# Variants of a minibinder against a putative pre-16S rRNA nuclease

The target was a bacterial putative pre-16S rRNA nuclease.

Target sequence: MQRILCLDVGTKRIGVAISDPFGKTAQGITTLTRTTFPKDCVQILKILQEYDVEKIIIGLPTDLEDAEGPQAKKVRFFEEGLKKFLKENRLDIPIQFWDESFSSRDAESILLEGDLSRKKRRKVIDKLAAVLILQNYLNSYD

Starting minibinder sequence: NPDETPDELEERQENGEIENINMTIQFVDSLRAGRRLPSPRRVRRFLERLERHMAGMPQLTEEEREFIRGFARRLIERAQEELAQ

All structures and binding effects described here were computed, not measured.

## Trial 1

I18V in binder helix 1 and F67Y in helix 3 together ranked better than the start and became the working design. The smaller Val18 kept isoleucine's contacts with target Val124, Lys127, Leu128 and Val131. Tyr67 stayed against target Leu111, added a hydrogen bond to its backbone, and exchanged Arg121 for Gly114 and Leu116. The benefit could not be assigned to either change alone.

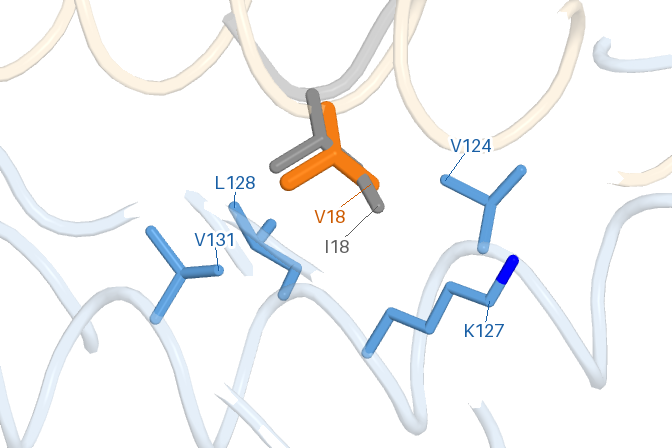
I18V beside target Val124, Lys127, Leu128 and Val131, with the old side chain gray, the new one orange and target residues blue. Dashes in these pictures mark polar contacts in a single prediction; the discussion ignores those that don't recur across predictions.

## Trial 2

With N15T and Q26L, both in helix 1, the variant scored below the working design. Asn15 had hydrogen-bonded to target Lys127, which threonine only grazed. Leu26 still lay against target Gln135 but could not form glutamine's hydrogen bond to Asn139, and binder Asn22 lost its bond to Gln135. Any of these polar losses may have contributed.

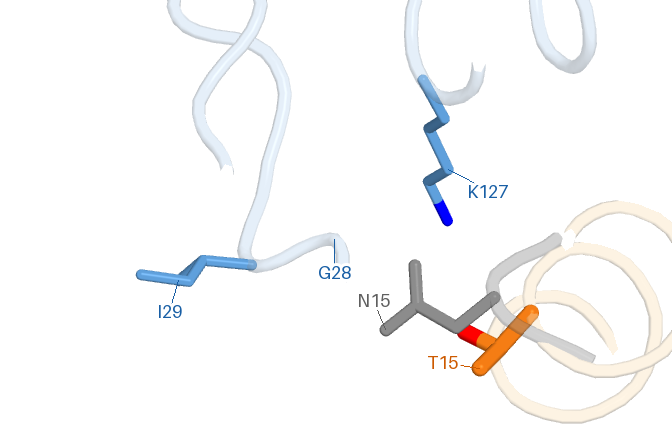
N15T with target Gly28, Ile29 and Lys127.

## Trial 3

The helix 1 changes Q13D and Q26N were expected to reduce affinity. Asp13 formed a salt bridge with target Lys120, which glutamine had hardly reached, and Asn26 kept the contacts with target Gln135 and Asn139. Elsewhere, however, binder Glu11 lost its hold on target Thr30. A new salt bridge was no guarantee of a better design.

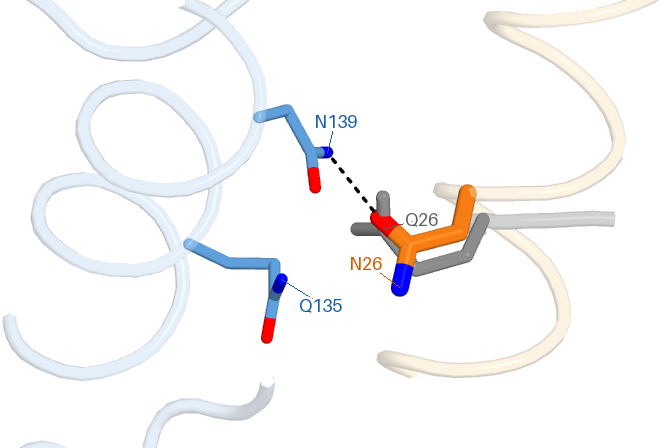
Q26N with target Gln135 and Asn139.

## Trial 4

F71W, in helix 3, ranked about level with the working design and was not kept. Phe71 had rested against target Ala107, Ile110 and Leu111, whereas tryptophan met only Ile110. The larger ring seemed to be tolerated without making better use of this hydrophobic patch.

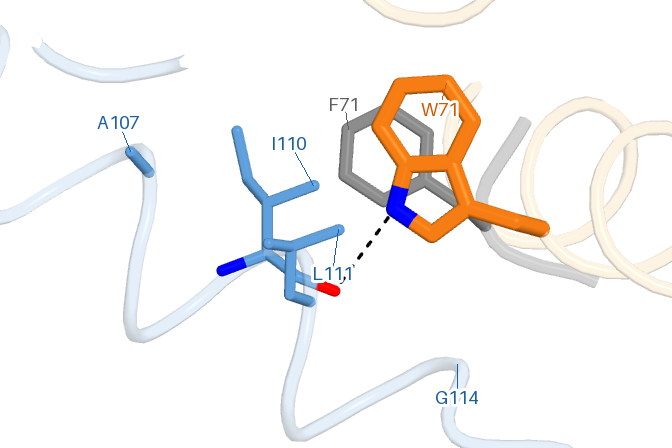
F71W near target Ala107, Ile110, Leu111 and Gly114.

## Trial 5

Combining N15W and V18F in helix 1 gave a variant that ranked far worse. Asn15 had bonded to target Lys127, and Val18 had sat among target Val124, Lys127, Leu128 and Val131. The variant could not be placed reliably on the target, so its contacts were unknown. Crowding by one or both aromatic rings was a plausible cause.

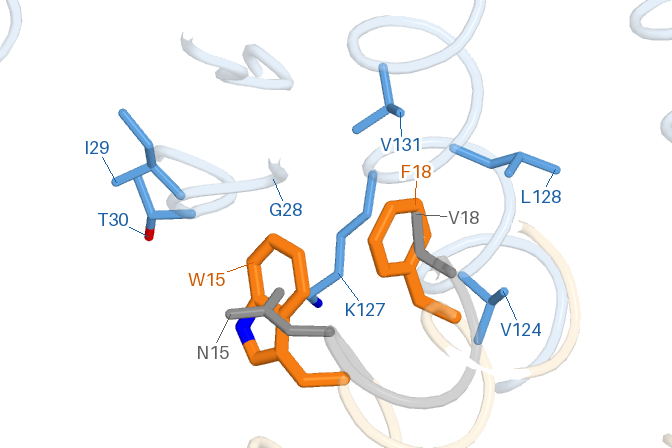
V18F and N15W with target Ile29, Val124, Lys127, Leu128, Val131 and neighbors.

## Trial 6

I25F and D29N, in helix 1, left predicted affinity about unchanged and were set aside. Phe25 retained target Leu132 but traded Ala107 for Phe102. Asn29 gave up aspartate's hydrogen bond to target Ser103, and binder helix 3 lost some packing. The new aromatic contact may have offset these losses, or they may have mattered little.

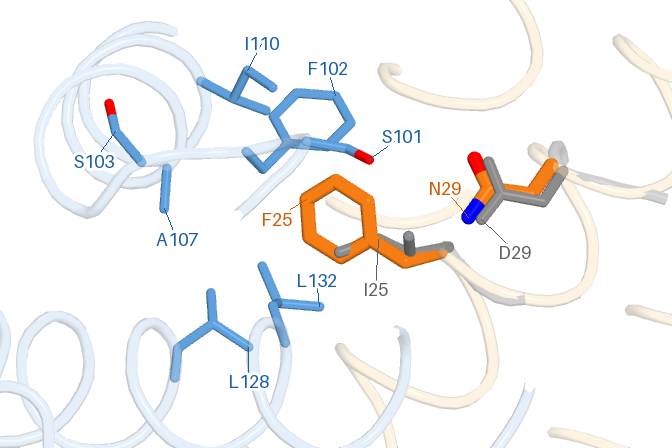
I25F and D29N with target residues including Phe102, Ser103, Ala107 and Leu132.

## Trial 7

On its own, Q26N in helix 1 scored far below the working design. The shorter amide still touched target Gln135 but no longer hydrogen-bonded to Asn139. Reduced reach may have played a part, although asparagine had made that bond in trial 3, and the contacts did not fully explain so large a drop.

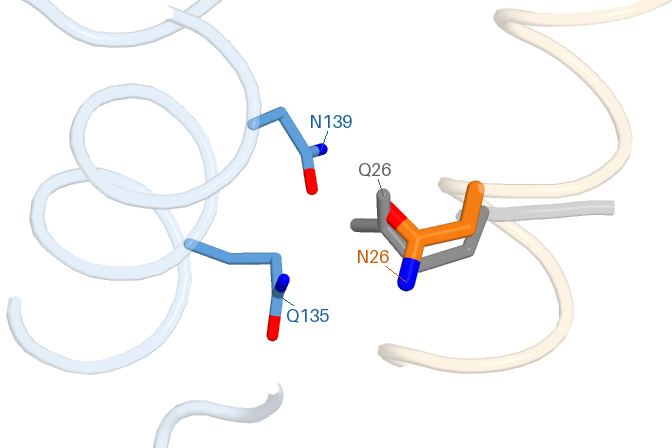
Q26N beside target Gln135 and Asn139.

## Trial 8

N22H, in helix 1, was expected to enhance affinity and entered the working design. Asn22 had touched target Val131 and hydrogen-bonded to Gln135; histidine laid its ring against both. Binder Ile25 gained target Leu128 and binder Tyr67 gained target Arg121, while binder Gln26 let go of target Gln135 and Asn139. Improved packing apparently outweighed the lost hydrogen bonds.

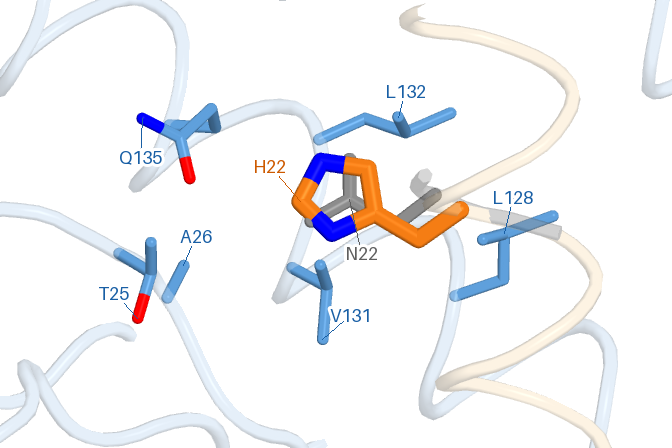
N22H among target Thr25, Ala26, Leu128, Val131, Leu132 and Gln135.

## Trial 9

E11V, early in helix 1, ranked worse than the new working design. Glu11 had hydrogen-bonded to target Thr30 and formed a salt bridge with Lys127. Valine, short and uncharged, only brushed target Ile29 and Lys127, suggesting that this site favored the reach and charge of glutamate.

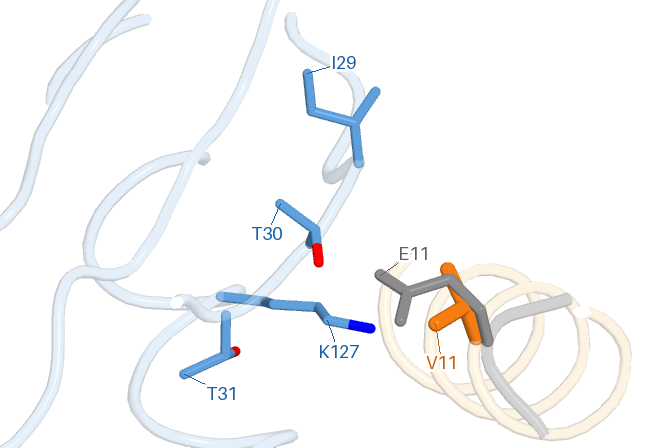
E11V with target Ile29, Thr30, Thr31 and Lys127.

## Trial 10

R32K, at the far end of helix 1, scored about the same as the working design and was not adopted. Lysine preserved arginine's salt bridge to target Asp106, so either positive side chain seemed adequate.

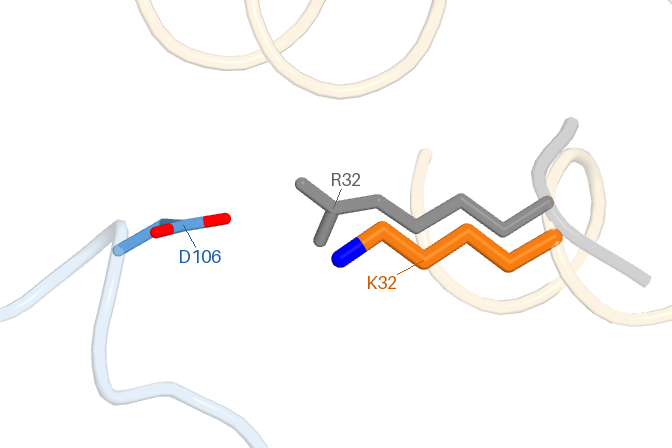
R32K opposite target Asp106.

## Trial 11

Together, H22M and R32H in helix 1 were expected to reduce affinity sharply. Met22 kept histidine's contacts with target Val131 and Gln135 and added Leu132. His32, shorter than arginine and usually neutral, lost the salt bridge to target Asp106 and found no stable partner. That loss was a plausible cause, but a cost from replacing His22 could not be excluded.

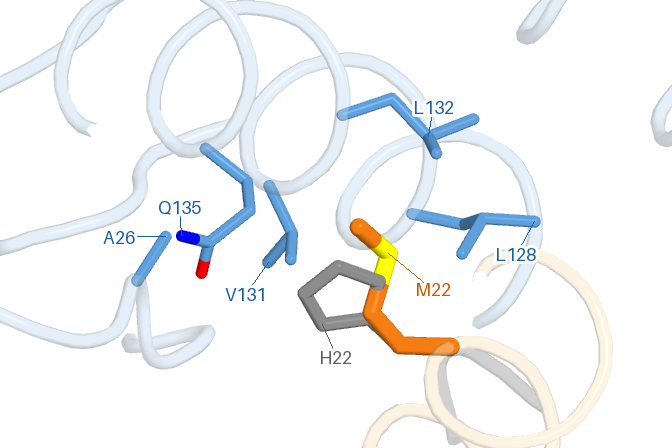
H22M with target Ala26, Leu128, Val131, Leu132 and Gln135.

## Trial 12

The helix 3 reversion Y67F ranked on a par with the working design, which kept its tyrosine. Without the hydroxyl, the hydrogen bond to the backbone of target Leu111 disappeared, but the ring still met Leu111 and Arg121 and also reached Leu116. The bond therefore appeared dispensable in this background.

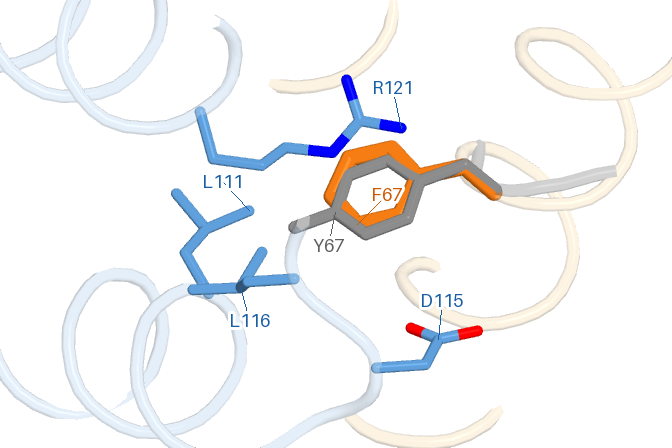
Y67F near target Leu111, Asp115, Leu116 and Arg121.

## Trial 13

R74M, in helix 3, made no clear difference to predicted affinity and was not carried forward. Both side chains leaned on target Ile110, suggesting that methionine could stand in for the hydrocarbon stem of arginine.

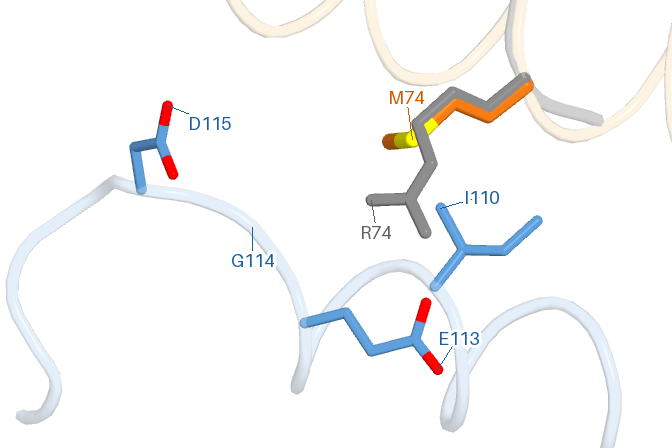
R74M with target Ile110, Glu113, Gly114 and Asp115.

## Trial 14

D29L in helix 1, paired with R74E in helix 3, scored far below the working design. Asp29 had hydrogen-bonded to target Ser103 and Arg74 had lain against target Ile110, but no dependable binding arrangement emerged for the variant. Leucine's side chain could not supply that bond, and glutamate may have been repelled by target Glu113; neither effect was isolated.

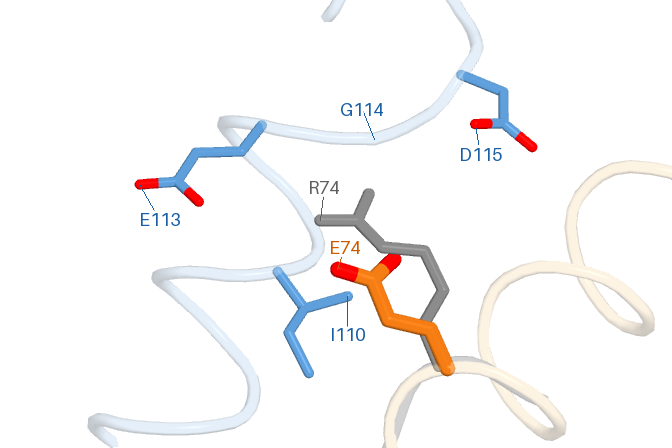
R74E, with the variant overlaid on the earlier design's pose, near target Ile110, Glu113, Gly114 and Asp115.

## Trial 15

A variant carrying E14R in helix 1 and L75M in helix 3 ranked far worse. Arg14 stayed against target Lys123 and Val124, but replaced the salt bridge to Lys127 with a contact between like charges. Met75 extended leucine's packing from target Ile110 to Asp106 and Ala107. Charge reversal beside the lysines seemed the likelier cause, though the changes were not tested separately.

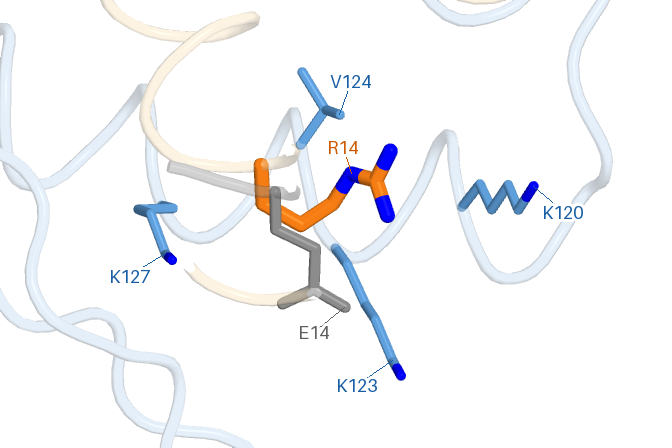
E14R with target Lys120, Lys123, Val124 and Lys127.

## Trial 16

The reversions H22N in helix 1 and Y67F in helix 3 were expected to reduce affinity greatly. Asn22 recovered its hydrogen bond to target Gln135 and binder Gln26 regained its old partners, but binder Ile25 lost target Leu128. Phe67 kept its packing without the bond to target Leu111. Since Y67F alone had been neutral, the result pointed to the loss of His22, possibly compounded by the pairing.

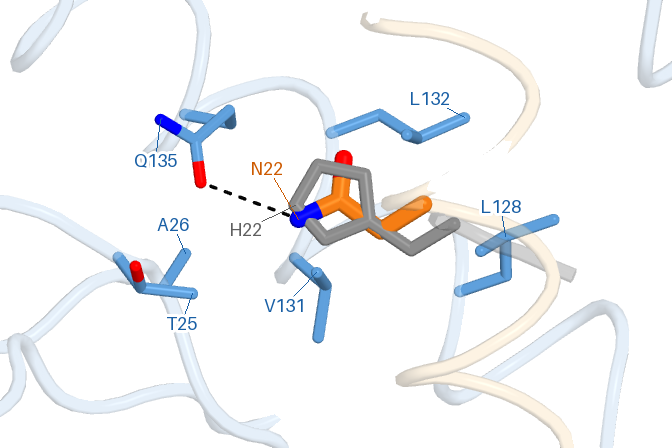
H22N among target Thr25, Ala26, Leu128, Val131, Leu132 and Gln135.

## Trial 17

T5D in the binder's opening loop and H22F in helix 1 scored below the working design. Neither residue at position 5 made lasting contact. Phe22 added target Leu132 to histidine's partners, Val131 and Gln135, while binder Ile25 lost Leu132 and binder Asp29 lost its bond to target Ser103. Phenylalanine may have competed with Ile25 for space, although an effect of T5D remained possible.

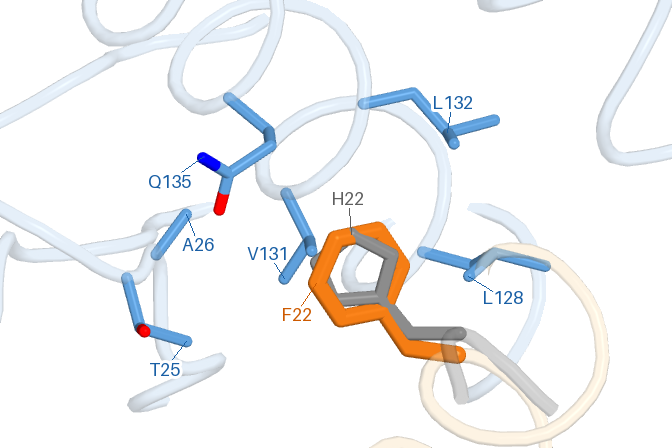
H22F with target Thr25, Ala26, Leu128, Val131, Leu132 and Gln135.

## Trial 18

I21L in helix 1 and R35G in a binder loop ranked better, and both joined the working design. Leu21 touched target Leu111 and Leu128 as isoleucine had, and position 35 had no stable contact before or after. Binder Leu75 and Arg78 gained packing against target Asp106, though Arg78 lost its salt bridge there. Leucine's shape or glycine's flexibility might have helped; the contacts did not settle it.

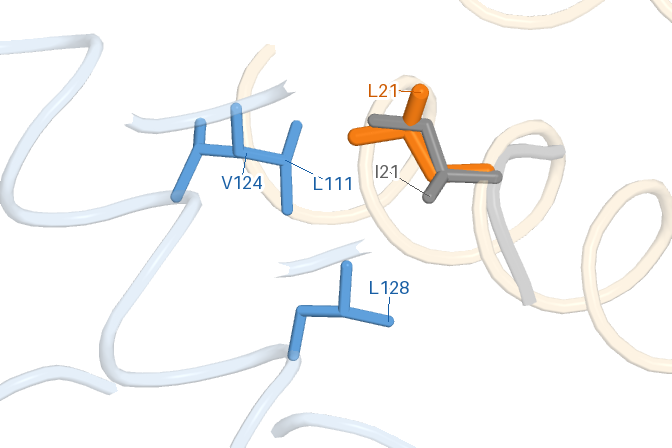
I21L beside target Leu111, Val124 and Leu128.

## Trial 19

D3G, in the opening loop, scored level with the working design and was not retained. Neither aspartate nor glycine engaged the target consistently, as expected for a position outside the interface.

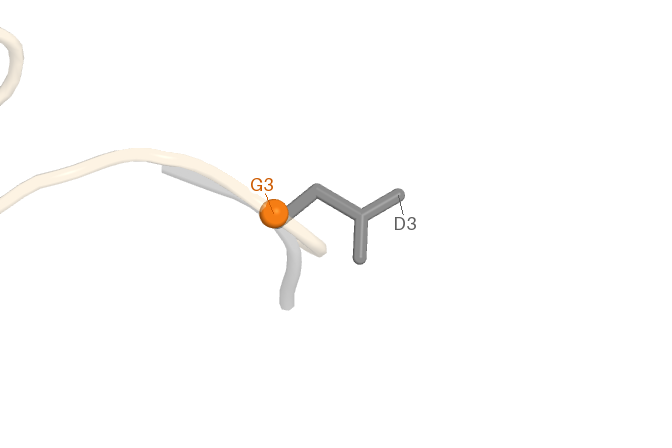
D3G, with no target residue near enough to be drawn.

## The best design and what the target favored

The working design from trial 18 was the best overall. Carrying I18V, I21L, N22H, R35G and F67Y, it ranked far better than the start, and its interface was predicted with confidence.

Final sequence: NPDETPDELEERQENGEVENLHMTIQFVDSLRAGGRLPSPRRVRRFLERLERHMAGMPQLTEEEREYIRGFARRLIERAQEELAQ

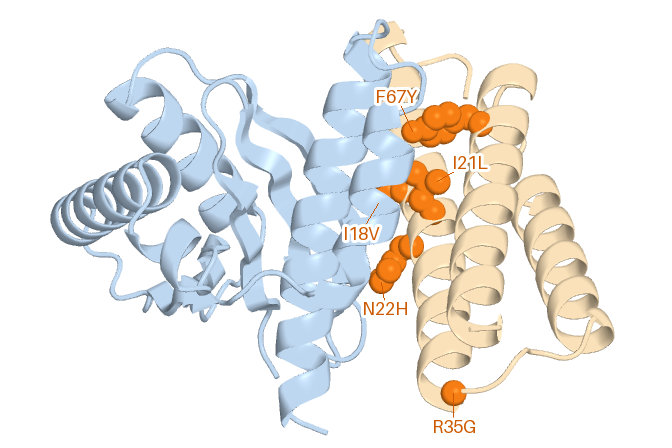
The whole final complex, with the target pale blue, the binder pale orange and side chains that differ from the start as orange spheres.

The predictions favored a hydrophobic center shared by binder helices 1 and 3. Aliphatic Val18, Leu21 and Ile25 covered target Ala107, Leu111, Val124, Leu128 and Leu132, while aromatic rings at binder positions 67 and 71 lay over target Leu111 and Ile110. At binder position 22, against target Val131 and Gln135, histidine was preferred, and N22H was the only single change to improve the ranking.

Around that center, the predictions favored complementary charge and hydrogen bonding: binder Glu11, Glu14 and Asn15 toward target Lys127, and arginine or lysine at binder position 32 toward target Asp106. Glutamine was preferred to asparagine at binder position 26, although it had no steady contact in the final model. Y67F, F71W and R74M were tolerated.

The calculations argued against removing the acid at binder position 11. Less directly, because the changes came in pairs, they also argued against bulky aromatics at binder positions 15 and 18, charge reversals at 14 and 74, and loss of the positive charge at 32.